Interviewer: The target is a bacterial cupin domain-containing protein, and the binder is an 81-residue helical minibinder.

Target: MTDPDLAPLDADAVAARLGLVAHPEGGRYRECFRSALRVRGDDGRERSASTAIYYLLAPGQRSAWHRVRADEVWHHYAGGSLRLYRLGMGPAKLGWDCPQAVVPADVWQAAEPETSAVLVGCTVAPGFEFEDFELADPATLSAAFPAEAALIARLS

Starting binder: SRAEMLRRRNAKLFAHFEPIMRRFARKEGIPEEVVEEAERRLLAWLERQAGAGEPVTSVDMFTAFERLLEQALREWRRRNQ

This is the structural model for those sequences.
Amino acid sequence: MTDPDLAPLDADAVAARLGLVAHPEGGRYRECFRSALRVRGDDGRERSASTAIYYLLAPGQRSAWHRVRADEVWHHYAGGSLRLYRLGMGPAKLGWDCPQAVVPADVWQAAEPETSAVLVGCTVAPGFEFEDFELADPATLSAAFPAEAALIARLS
Amino acid sequence: SRAEMLRRRNAKLFAHFEPIMRRFARKEGIPEEVVEEAERRLLAWLERQAGAGEPVTSVDMFTAFERLLEQALREWRRRNQ
């Protein structure tokens, strides 16, 4: 449950205060942490041990369908609830009473605020690189997940 | 050399990143010529980083692209008034 005494988030003010910029998947973000520790994955590639971002979605914005080649955890920080979609796993609703959700590596994901602006964190381990990031082609994704075609189209 | 290693790494990263940058810019309604200019500036910036021995993360690359895109867009708008 979101604290009832908090005013709804002013998305532009939050973005300015936190230094958030546009993300290729939609919404606004900033990387606030990148570990100096290095790890090597089974594929032989080195990555930072972990990264974290602030991520903000205002009403009408969405995180478009994408996947990442590392595990990602979403952390609800403030504002309204968030609907997180994970193809093959079912959706999650993030808010005060369920503040975290995991998207395992290579699972297609999308998200949208339910009613009002929402601020989350996203942690990725091993650390995020755009080499691991793939925005969906909606036609290709819909062909692979035909039962979800309308949802895929709406959040692309 | 370190500079050559960084150039090779940056080139691979840019190749992966370019479709993402183009899709982002298209979604933002940015004129194609502005995107092309921003990409040229990004490549020049990457060369300066590599020549200085400064590694660039993929997040740094995207952040630089956004800054360069905004700058090029402002300049384009002034020219087209």

Where do they meet?

Designer: Mainly along the target's Val21 to Arg34 and Phe128 to Ala136 stretches, which mix hydrophobic and charged side chains. All structures and binding effects here are inferred by computation, not observed.

Interviewer: Each trial mutates the incumbent, the best binder so far. Is His16Leu/Phe17Gln an upgrade over the start?

Designer: No, it's a predicted downgrade. In the binder's first helix, His16 hydrogen-bonds to the target's Phe130 backbone and touches Glu131, while Phe17 rests against Phe130. The variant has no reliable modelled placement, and neither mutation can be blamed alone.

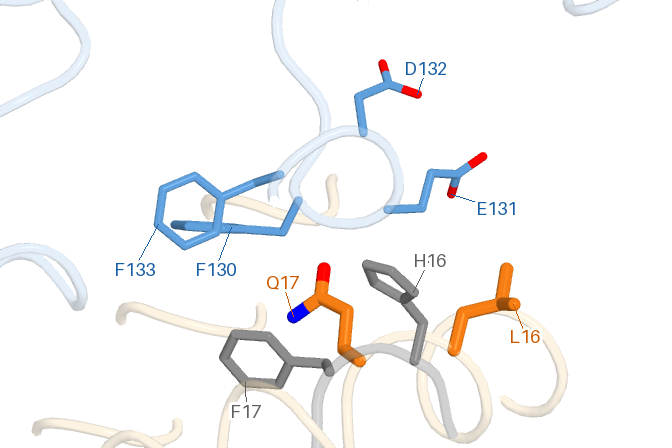
His16Leu/Phe17Gln near target Phe130 and Glu131, with old side chains gray, new ones orange and target residues blue. These views use one predicted model apiece and draw its polar contacts as dashes; the description keeps to bonds found in a majority of the models.

Interviewer: Would you keep Lys27Phe or drop it?

Designer: Drop it; predicted binding suffers badly. Lys27 hydrogen-bonds to the target's Ser156 backbone, despite the positive Arg62 nearby. Phenylalanine's side chain cannot do that, but without a dependable complex, the explanation is tentative.

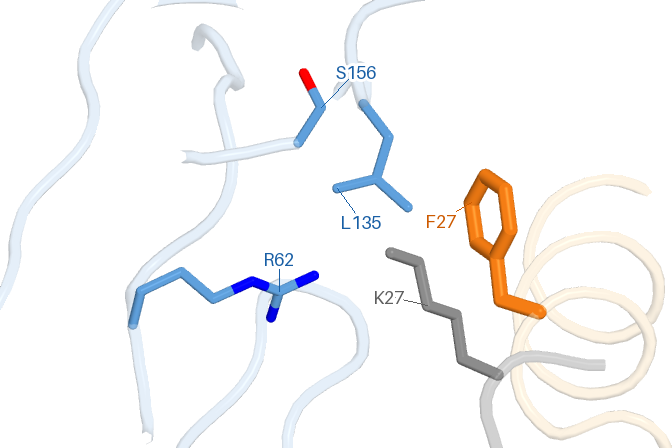
Lys27Phe near target Arg62, Leu135 and Ser156.

Interviewer: Does Phe24Asn do anything to binding at all?

Designer: Yes, it's predicted to weaken it. Phe24 lies against target Ala22, His23 and Pro24. A small polar amide probably covers them poorly, though the variant's placement is uncertain.

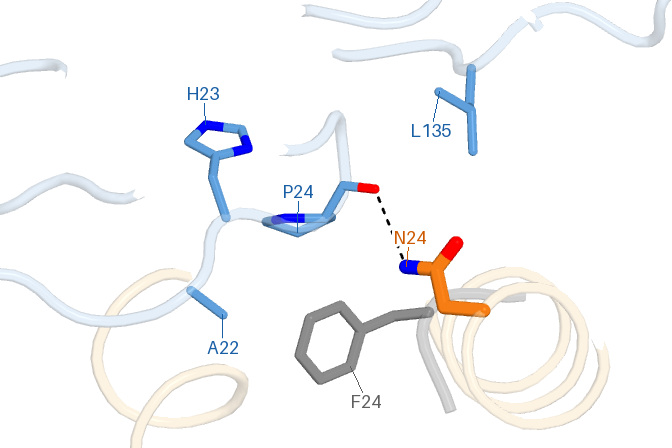
Phe24Asn beside target Ala22, His23 and Pro24.

Interviewer: Would Leu13Arg/Phe62Tyr bind less well than the incumbent?

Designer: No, it's predicted to bind better, and both mutations carry forward. Leu13 merely touches target Glu131, whereas arginine adds salt bridges to Glu129 and Glu131. In the binder's third helix, Tyr62 keeps phenylalanine's contacts with target Pro24 and Phe130 and adds Tyr29. Either could help, even as binder Phe24 and Glu66 lose some contacts.

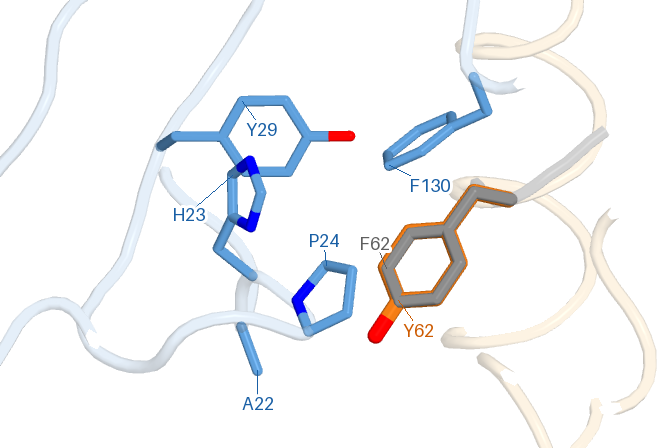
Phe62Tyr among target Pro24, Tyr29 and Phe130.

Interviewer: Is Tyr62Trp an upgrade?

Designer: Yes, a large predicted upgrade, and the new incumbent. Tryptophan retains the contacts with target Pro24, Tyr29 and Phe130 and adds a hydrogen bond to the Ala22 backbone. Its broader ring probably fills this patch better while offering a well-placed donor.

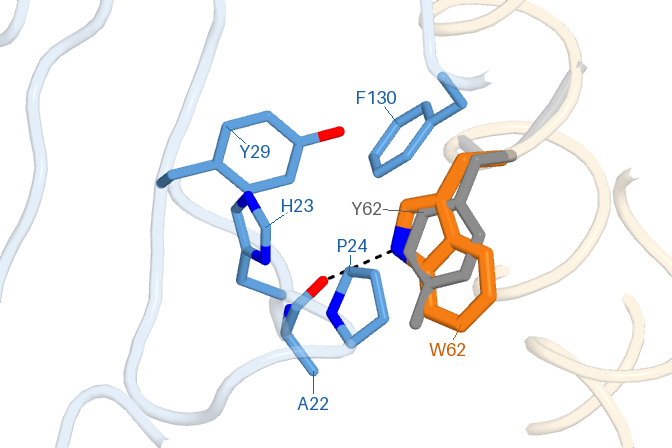
Tyr62Trp among target Ala22, Pro24, Tyr29 and Phe130.

Interviewer: Would you keep Arg23Tyr?

Designer: Drop it; computed binding falls sharply. Both residues lean on target Leu135, but tyrosine loses arginine's hydrogen bond to the Ala136 backbone, suggesting that this bond matters.

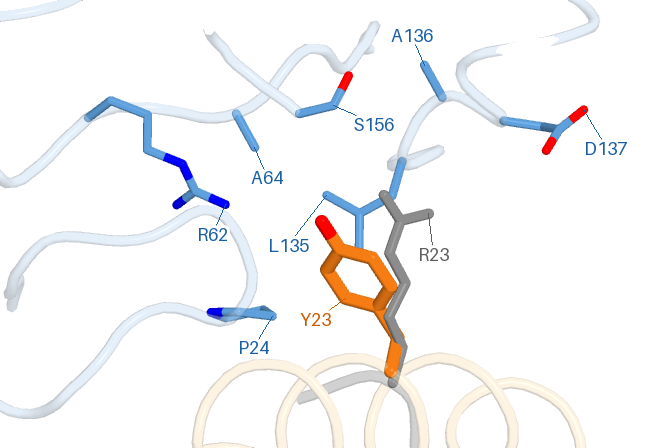
Arg23Tyr beside target Leu135 and Ala136.

Interviewer: Does Glu66Ile do anything to binding?

Designer: Yes, it strengthens predicted binding and is kept. Glutamate sits against target Ala22, while isoleucine only grazes Val21 and Ala22. Contacts don't explain the gain; removing a charge beside nonpolar residues might.

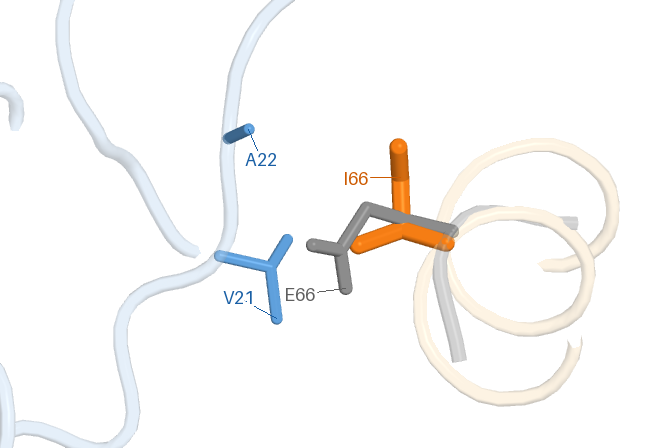
Glu66Ile beside target Val21 and Ala22.

Interviewer: Would His16Asn bind less well?

Designer: No, about as well in the prediction, so histidine stays. Asparagine gives up the bond to the target's Phe130 backbone and the contact with Glu131, so these seem dispensable.

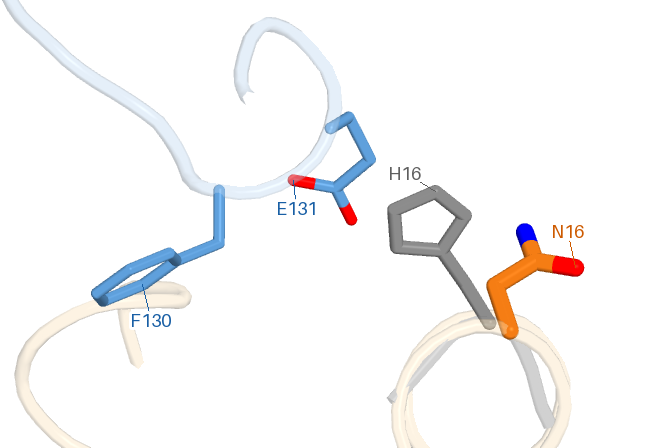
His16Asn near target Phe130 and Glu131.

Interviewer: Is Val59Ser/Ile66Phe an upgrade over the incumbent?

Designer: No, it's a large predicted downgrade. Val59 nestles among target Tyr29, Glu31, Phe128 and Phe130, and serine retains only Glu31. Phe66 makes fuller contact with target Val21 and Ala22. I suspect the lost aromatic contacts, but neither mutation is isolated.

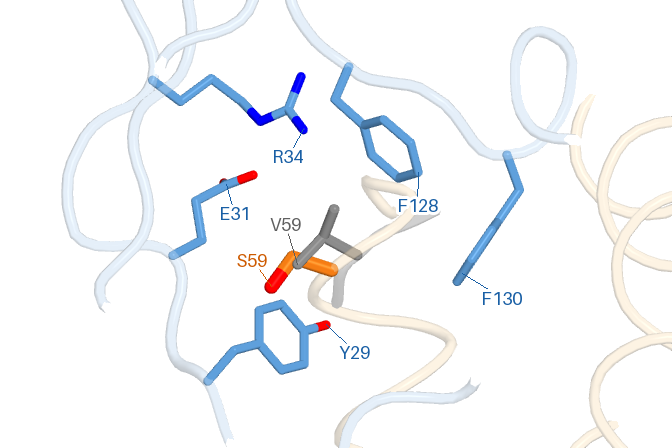
Val59Ser among target Tyr29, Glu31, Phe128 and Phe130.

Interviewer: Would you keep Ser58His/Ile66Leu or drop it?

Designer: Drop it; predicted binding suffers greatly. Ser58 hydrogen-bonds to target Glu129 and the Phe130 backbone. Histidine bonds to Glu129 and Glu131, but the bonds involving either chain's backbone vanish, and binder Thr57 and Val59 lose contacts. Leu66 settles against target Val21 and Ala22. This trial alone can't separate the effects.

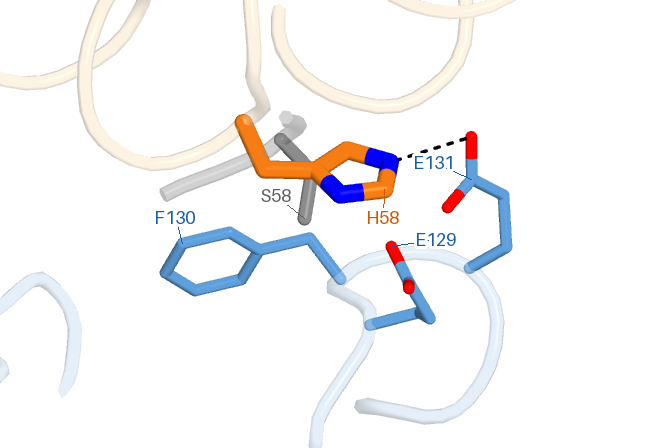
Ser58His beside target Glu129, Phe130 and Glu131.

Interviewer: Does Arg13Met affect binding at all?

Designer: Yes, it weakens modelled binding. Methionine only brushes target Glu131, and the salt bridges to Glu129 and Glu131 disappear. That suggests arginine's charge contributes in its own right.

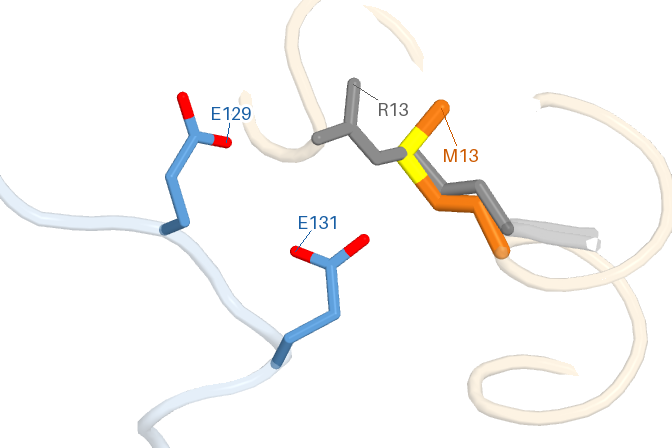
Arg13Met near target Glu129 and Glu131.

Interviewer: Would His16Phe bind less well than the incumbent?

Designer: No, it's expected to bind about as well, so the incumbent stands. Phenylalanine touches target Phe130 and Glu131 without histidine's hydrogen bond. Again, this position looks tolerant.

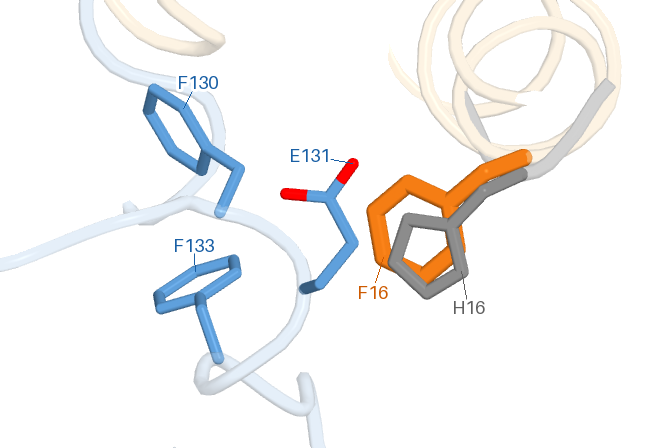
His16Phe near target Phe130, Glu131 and Phe133.

Interviewer: Is Arg13Glu/Phe17His an upgrade?

Designer: No, a predicted downgrade. Glu13 puts negative charge beside target Glu129 and Glu131, and binder Ser58 loses its bonds to Glu129. His17 still touches target Phe130. Repulsion replacing salt bridges is a plausible cause, though histidine may contribute.

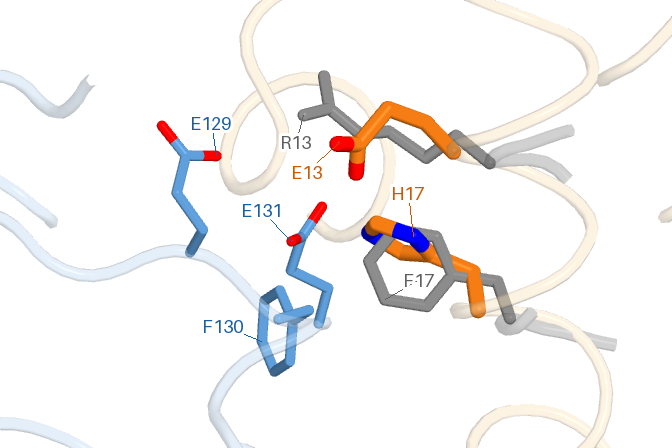
Arg13Glu/Phe17His near target Glu129, Phe130 and Glu131.

Interviewer: Keep or drop Ala15Arg/Trp76Tyr?

Designer: Either way; predicted binding hardly shifts, and the incumbent stays. Neither position holds a lasting contact with the target, before or after.

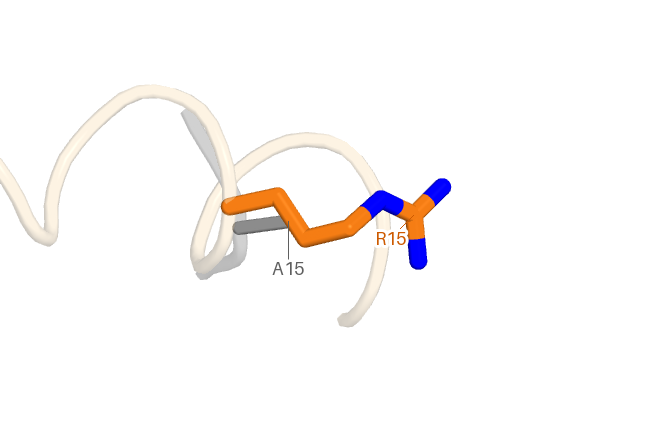
Ala15Arg, with no target residue close enough to draw.

Interviewer: Does Ser58His alone do anything to binding?

Designer: Yes, it greatly weakens predicted binding. Histidine touches target Phe128, Glu129 and Phe130 but makes none of serine's hydrogen bonds. Binder Thr57 also loses target Arg34, and binder Val59 loses target Phe128. The ring seems too bulky here, which could account for the earlier pair's result too.

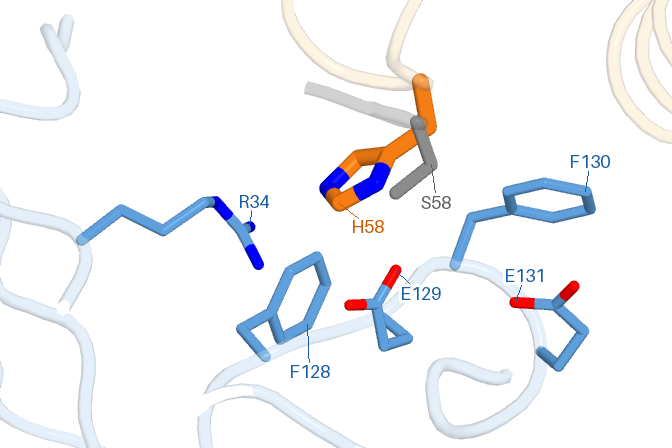
Ser58His near target Arg34, Phe128, Glu129 and Phe130.

Interviewer: Would Ile66Leu alone bind less well?

Designer: No, about as well by prediction, so isoleucine stays. Leucine meets target Val21 and Ala22 more fully, without apparent benefit. That also points to histidine as the problem in Ser58His/Ile66Leu.

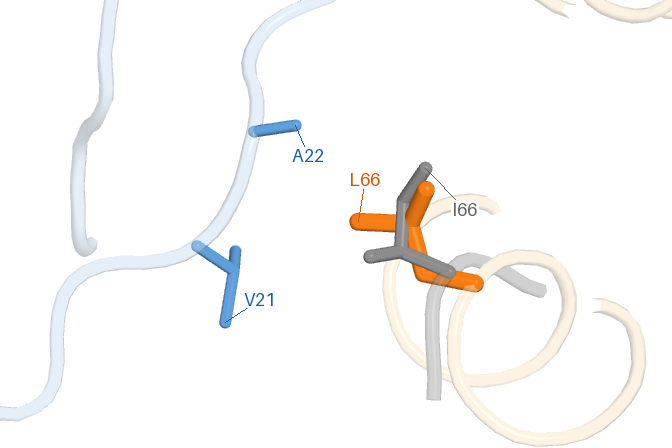
Ile66Leu beside target Val21 and Ala22.

Interviewer: Is Phe17Met/Lys27Arg an upgrade over the incumbent?

Designer: Yes, it's a predicted upgrade, and both are kept. Met17 preserves the contact with target Phe130. Lys27 by now only skims target Ser156, whereas arginine hydrogen-bonds to the target's Pro24 backbone, despite lying near its positive Arg62. That bond may help, but the credit can't be divided.

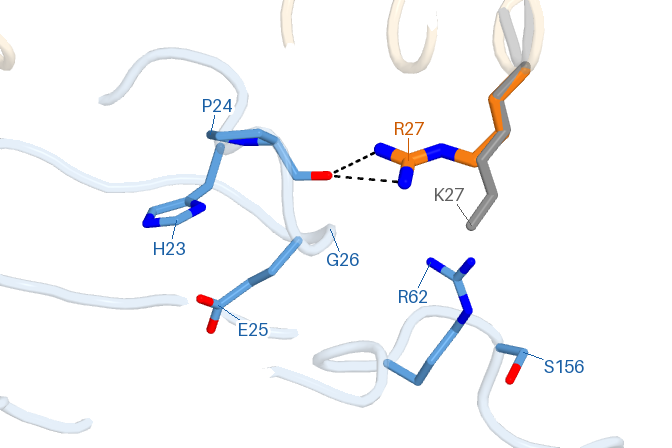
Lys27Arg near target Pro24, Arg62 and Ser156.

Interviewer: Which design is best overall?

Designer: That one, predicted to bind far better than the start. It carries Leu13Arg/Phe17Met/Lys27Arg/Phe62Trp/Glu66Ile.

Final binder: SRAEMLRRRNAKRFAHMEPIMRRFARREGIPEEVVEEAERRLLAWLERQAGAGEPVTSVDMWTAFIRLLEQALREWRRRNQ

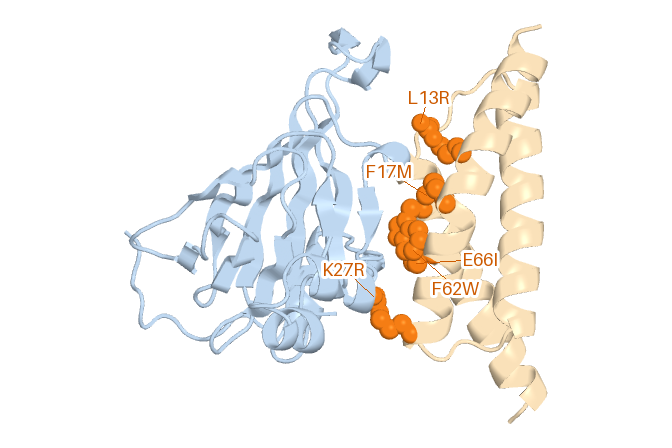
The final complex, target pale blue and binder pale orange, with side chains that differ from the start as orange spheres.

Interviewer: What does this target want from a binder?

Designer: The predictions favor hydrophobic cover around target Pro24, Tyr29 and Phe130, from binder Trp62 and probably Val59, with binder Phe24 against target Ala22. Around that, they favor polar anchors: a positive Arg13 facing the target's glutamates, a small hydrogen-bonding Ser58, and long donors at binder positions 23 and 27 reaching the target's backbone. Met17 is supported only together with Arg27. Binder position 66 suits isoleucine or leucine, while 16 tolerates variety.

They argue against histidine at 58, tyrosine at 23, phenylalanine at 27, asparagine at 24, losing the positive charge at 13 and, less certainly, serine at 59.